Biochemist: Which surface of the target, an HPr family phosphocarrier protein from Planctomycetia, does this 66-residue minibinder cover?

Target: MELTPLQRKVLVANPNGLHLRPSAAFAELAARFESNVSVRFNDRAVNGKSIWDLISLAAMPGVELILEADGPDASEALEALAELLAHVPSDGESGR

Starting binder: SNYRKEPMTKEEIRERYGEVLARTVDPDEVAVDEDGKPYFIIDDEDEDHYRVFNADAKKIETVPKQ

Structure prediction before any mutation:
């Protein structure tokens, strides 16, 4: 019997969508967790730890992604990644 | 080797890397190595380093600034 990964639906809040910088931030944060992380959009599931895979989704602002995680820290990973995607950068904000 | 900031055009990015990357990178945020190979700047790691996306390797790298 296969177990289903934990899932969480999120909206892309960044007004430019999932472009280079938010994709890099997502992949780097996901890589800090032991769990496998996938991002599903438009019947595609890509590796959430791969910046190229994330860019290739071409997710526009406001679209719904399904985050999936499987592993010992999956719940923590989904919570952190969902919060990251929900953050809307302001002018001059570096995240520093 | 040291990397210098040198912009590309969207057309140059599209021709070399394809439409997806051309739409998702800032053409003004490019660093080039000694051979002129471009890397897309993510941020300043520190005063002396960029963090860049190497589109050929499909990975993030830390490289020294010129």

Structural biologist: A largely helical, hydrophobic patch formed by the target's Leu20, Ile51, Trp52 and Ile55, bordered by His19, Arg21 and Glu28. The binder covers it with its second helix, a loop and several strands. All structures and outcomes here are computed predictions, not measurements.

Biochemist: Is the binder variant Thr24→Val + Ile42→Val likely to gain or lose affinity?

Structural biologist: It is predicted to gain affinity, and becomes the parent. In the second helix, Val24 keeps the backbone hydrogen bond to target Leu20 and the contact with Ile55, but loses His19. In the third strand, Val42 retains isoleucine's contacts. Replacing threonine's hydroxyl with a methyl may suit the hydrophobic patch, though neither substitution can be credited alone.

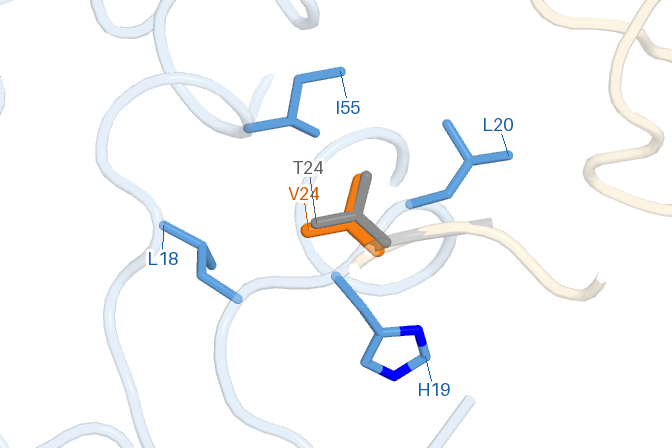
Thr24→Val, with the old side chain gray, the new one orange, and target Leu18, His19, Leu20 and Ile55 blue. Only one of the repeated predictions is pictured each time, with dashes for its possible hydrogen bonds; the text follows the consensus of the predictions, so the two can differ.

Biochemist: Does Arg23→Trp + Val42→Phe weaken or strengthen binding?

Structural biologist: Neither; predicted binding is steady, so the parent stays. Helical Arg23 only grazes target Ala58, whereas tryptophan lies against His19, Ala58 and Met60 and makes a backbone hydrogen bond to His19. Phe42 adds packing against target Arg21 and Glu28. The extra contacts bring no evident benefit.

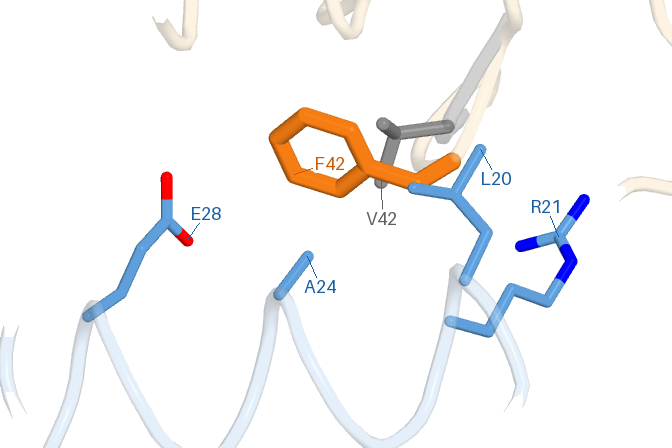
Val42→Phe beside target Leu20, Arg21, Ala24 and Glu28.

Biochemist: Is the binder improved by Val24→Leu + Val42→Leu?

Structural biologist: It appears not; predicted binding worsens greatly. Leu24 keeps valine's contacts and adds target His19, but Leu42 loses the backbone hydrogen bond to target Arg21. Leucine's shape may shift the backbone, although either substitution could be responsible. Both are dropped.

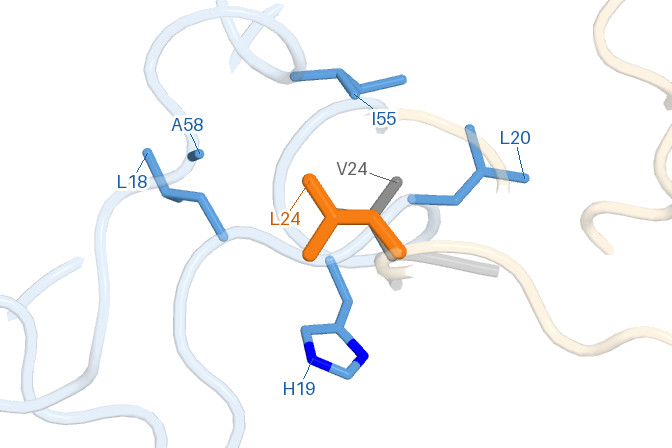
Val24→Leu beside target His19, Leu20, Ile55 and Ala58.

Biochemist: Tell me what Arg23→Ala + Glu29→Met does to affinity.

Structural biologist: It leaves predicted affinity about unchanged, and the parent stands. Arg23 gives up its faint contact with target Ala58, as does Glu29, in the second strand, with target Arg21. Binder Val42 also loses its hydrogen bond to target Arg21, so losing that bond probably cannot explain the leucine result by itself.

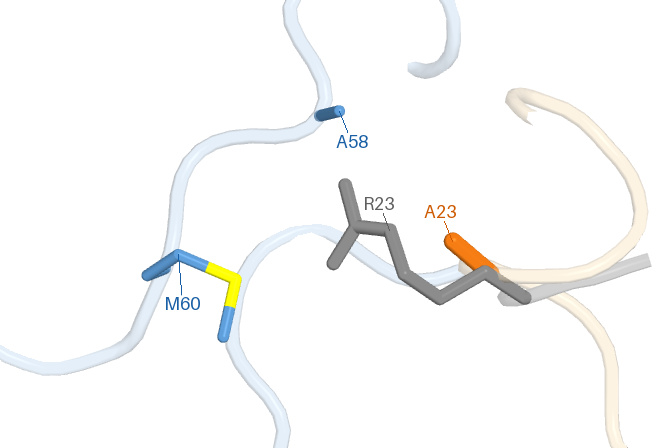
Arg23→Ala beside target Ala58 and Met60.

Biochemist: What does Asp26→Tyr do to the binder's affinity?

Structural biologist: It raises predicted affinity, giving a new parent. In the loop after the second helix, aspartate forms a salt bridge with target Arg96. Tyrosine gives up the charge pairing but still touches Arg96, and reaches target His19 and Arg21. A broad ring plausibly covers these flat side-chain groups better than a short carboxylate.

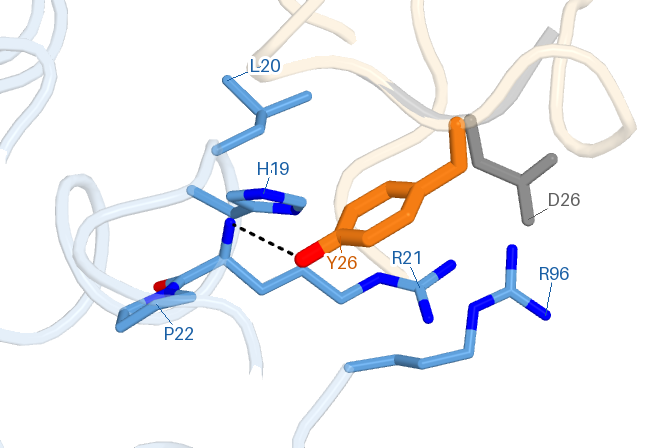
Asp26→Tyr beside target His19, Arg21 and Arg96.

Biochemist: Predict the effect of Arg23→Lys on complex formation.

Structural biologist: It is predicted to be unaffected, so arginine stays. In this parent, Arg23 makes a backbone hydrogen bond to target His19 and bonds to the backbone of target Ala58. Lysine holds no lasting contact, which suggests those bonds contribute little.

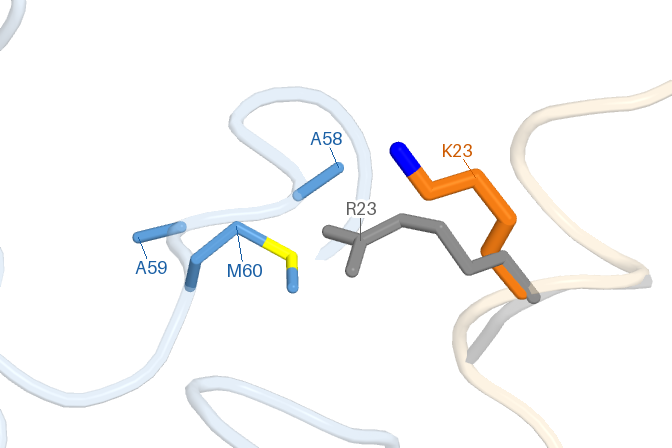
Arg23→Lys beside target Ala58, Ala59 and Met60.

Biochemist: Assess whether Lys5→Arg + Tyr26→Phe is likely to gain or lose affinity.

Structural biologist: A gain is predicted, and this becomes the parent. Without the hydroxyl, Phe26 keeps target His19 and Arg96 and trades Arg21 for Asn16. Binder Glu29 switches its salt bridge from target Arg21 to Arg96, and binder Val24 picks up target Ala58. Neither residue at position 5, in the first strand, engages the target steadily, so the ring change is the likelier cause, though this pair does not isolate it.

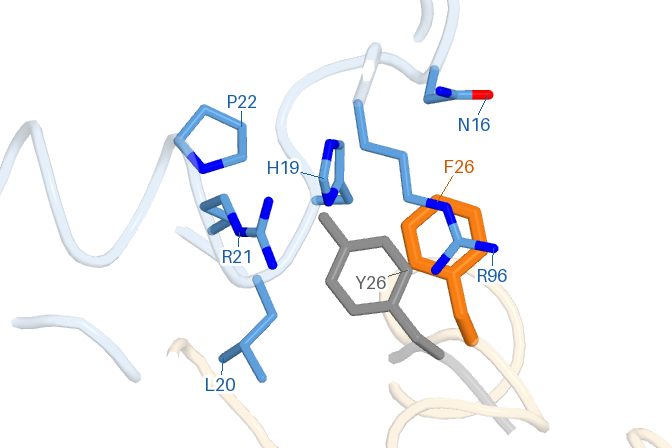
Tyr26→Phe beside target Asn16, His19, Arg21 and Arg96.

Biochemist: Does Phe40→His weaken or strengthen binding?

Structural biologist: It sharply weakens predicted binding and is discarded. Both side chains, in the third strand, merely brush target Leu20, so the contacts don't explain it. Phenylalanine may support the binder's own fold in a way the smaller, more polar ring cannot.

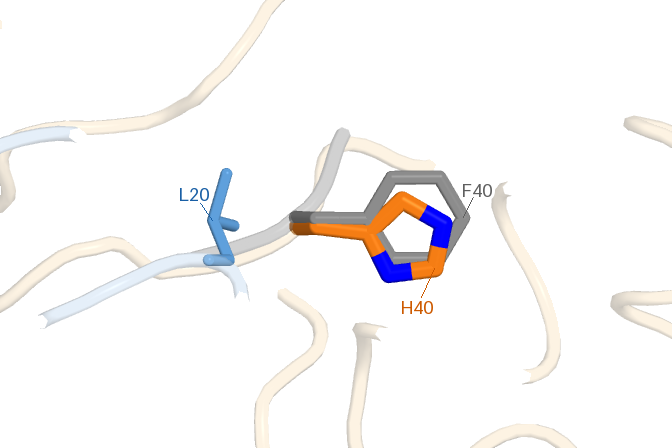
Phe40→His beside target Leu20.

Biochemist: Is the binder improved by Arg23→Pro + Pro27→Glu?

Structural biologist: It appears not; predicted binding hardly changes, and the parent remains. Neither helix position 23 nor loop position 27 has a stable target contact before or after. Elsewhere, binder Val20 gains target Trp52, while binder Val24 loses target Ala58.

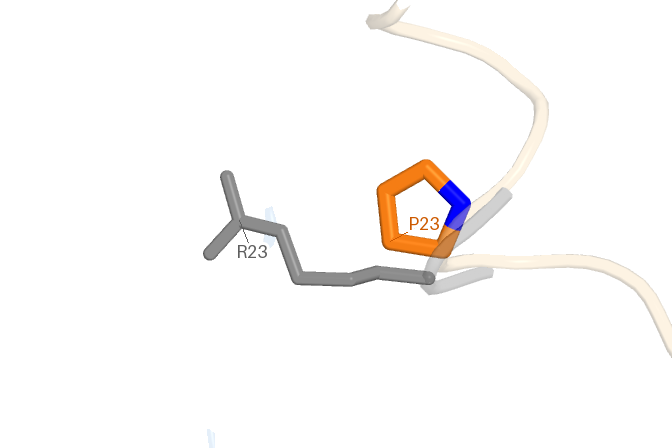
Arg23→Pro, with no target residue near enough to draw.

Biochemist: Tell me what Phe26→Tyr + Pro27→Glu does to affinity.

Structural biologist: It leaves modelled affinity about the same, so neither is kept. Tyr26 hydrogen-bonds to target His19 but loses Asn16, and binder Glu29 loses its bridge to target Arg96. Position 27 still finds no partner. Either ring seems acceptable at 26, which cautions against crediting the earlier gain to hydroxyl removal alone.

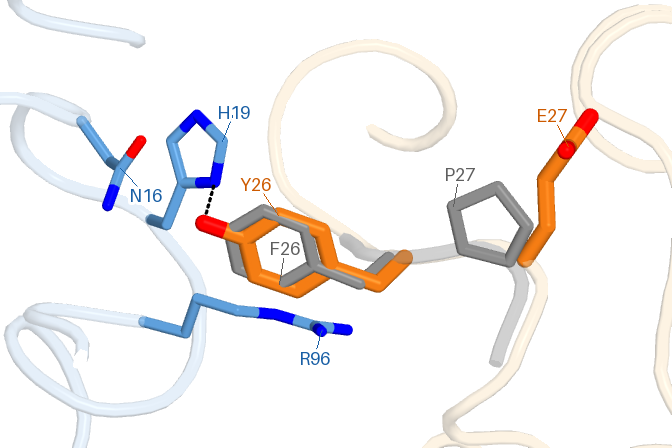
Phe26→Tyr + Pro27→Glu with target Asn16, His19 and Arg96.

Biochemist: What does Val24→Ile + Asp28→Ser do to affinity?

Structural biologist: It lowers predicted affinity greatly, and the parent stays. In the parent, Val24 nestles against target His19, Ile55 and Ala58, while the loop's Asp28 pairs with target Arg96. The variant cannot be placed reliably on the target, so its contacts are unknown. Crowding at 24 or the missing charge at 28 could contribute.

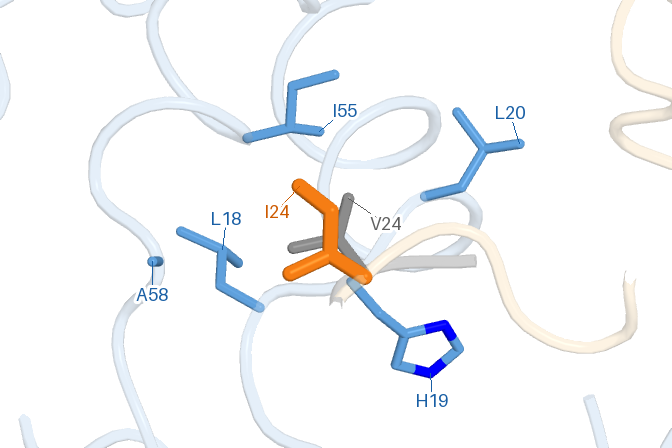
Val24→Ile beside target His19, Leu20, Ile55 and Ala58.

Biochemist: Predict the outcome of Arg51→Lys for complex formation.

Structural biologist: Complex formation is predicted to be disfavoured, so arginine stays. Both residues bridge from the fourth strand to target Glu28, so charge alone seems insufficient. With lysine, binder Val24 loses target Ala58 and binder Val42 loses its bond to target Arg21, while other contacts form. Arginine's longer reach and forked tip may hold the binder in a better position.

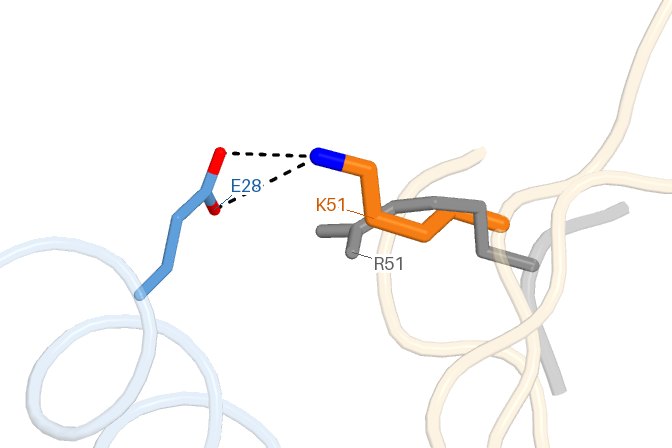
Arg51→Lys beside target Glu28.

Biochemist: Is Ile41→Val + Ile60→Val likely to gain or lose affinity?

Structural biologist: Likely neither; affinity is expected to hold, and the parent is retained. Position 41, in the third strand, only skims target Leu20 either way. In the fifth strand, shortening Ile60 loosens its contact with target Ile51, apparently at little cost.

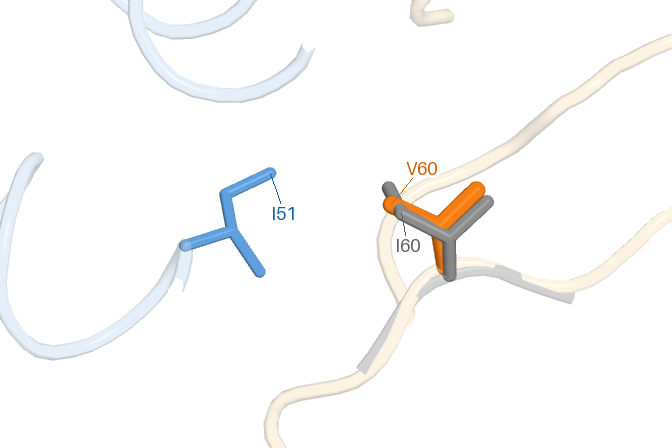
Ile60→Val beside target Ile51.

Biochemist: Does Phe26→Asn + Ile60→Arg weaken or strengthen binding?

Structural biologist: It weakens predicted binding and is not kept. Asn26 loses the ring's contacts with target Asn16, His19 and Arg96, and binder Asp28 loses its salt bridge. Arg60 keeps target Ile51 and adds a bridge to Glu28, while binder Glu29 and Asp44 pair with target Arg21. The new charge pairs may fail to replace aromatic packing, though Arg60 could itself be harmful.

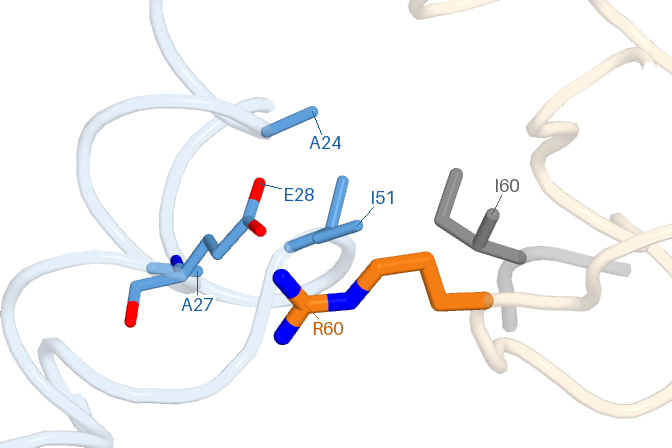
Ile60→Arg beside target Ala24, Ala27, Glu28 and Ile51.

Biochemist: Is the binder improved by Phe40→Leu?

Structural biologist: It appears not; predicted binding is far worse, so phenylalanine stays. Leucine has the same marginal contact with target Leu20, but binder Val24 loses target Ile55 and binder Val25 loses target Leu20, despite gains elsewhere. Hydrophobicity alone seems inadequate at 40; the full ring may brace the helix and loop.

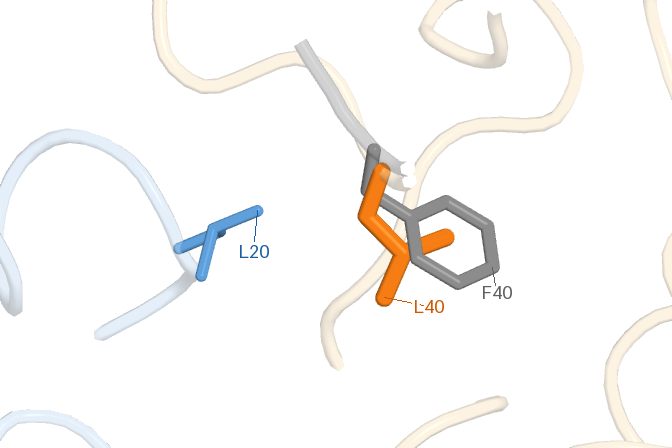
Phe40→Leu beside target Leu20.

Biochemist: Tell me what Asp28→Tyr + Phe40→Val does to affinity.

Structural biologist: It lowers predicted affinity greatly and is dropped. No dependable bound arrangement emerges. The variant removes both the charge that pairs with target Arg96 and the ring near target Leu20. The loss fits the other substitutions at binder position 40, but Tyr28 may share the blame.

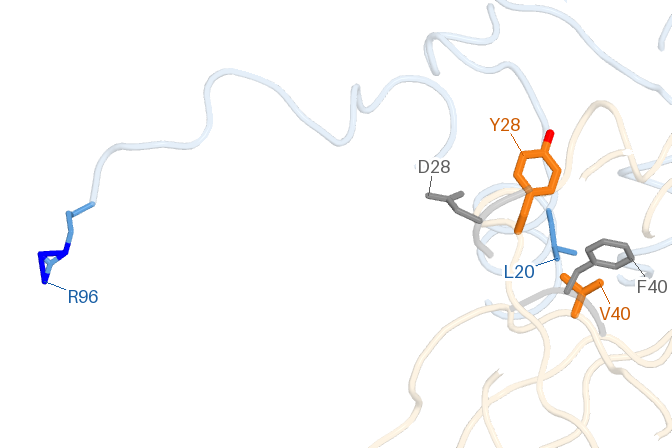
Asp28→Tyr + Phe40→Val with target Leu20 and Arg96.

Biochemist: Which design comes out best overall?

Structural biologist: The one carrying Lys5→Arg + Thr24→Val + Asp26→Phe + Ile42→Val. It is predicted to bind far better than the starting design, with a confidently modelled interface.

Its sequence: SNYRREPMTKEEIRERYGEVLARVVFPDEVAVDEDGKPYFIVDDEDEDHYRVFNADAKKIETVPKQ

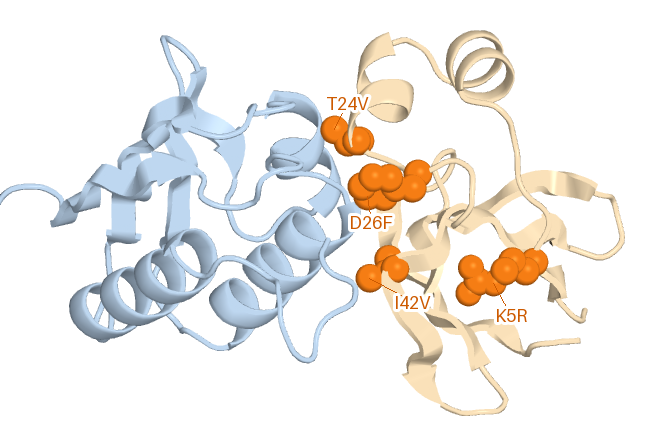
The final complex, with the target pale blue, the binder pale orange, and side chains that differ from the start as orange spheres.

Biochemist: What does this target want from a binder?

Structural biologist: The predictions favor a hydrophobic centre with charged partners at the edge. On the binder, compact Val24 meets target Ile55 and bonds to the Leu20 backbone, binder Val25 and Val42 cover target Leu20, and binder Phe53 spans target Leu20, Ile51, Trp52 and Ile55. They favor an aromatic ring at binder position 26, against target His19 and Arg96, and arginine at binder position 51, facing target Glu28. Binder Asp28 and Glu29 pair with target Arg96, though neither is varied alone.

They also favor keeping binder Phe40, however little it touches the target. Binder position 23 tolerates varied side chains without evident gain. The changes to avoid are smaller residues at 40 and lysine at 51 and, less certainly because they come with other substitutions, enlarging Val24, replacing Asp28 or removing the ring at 26.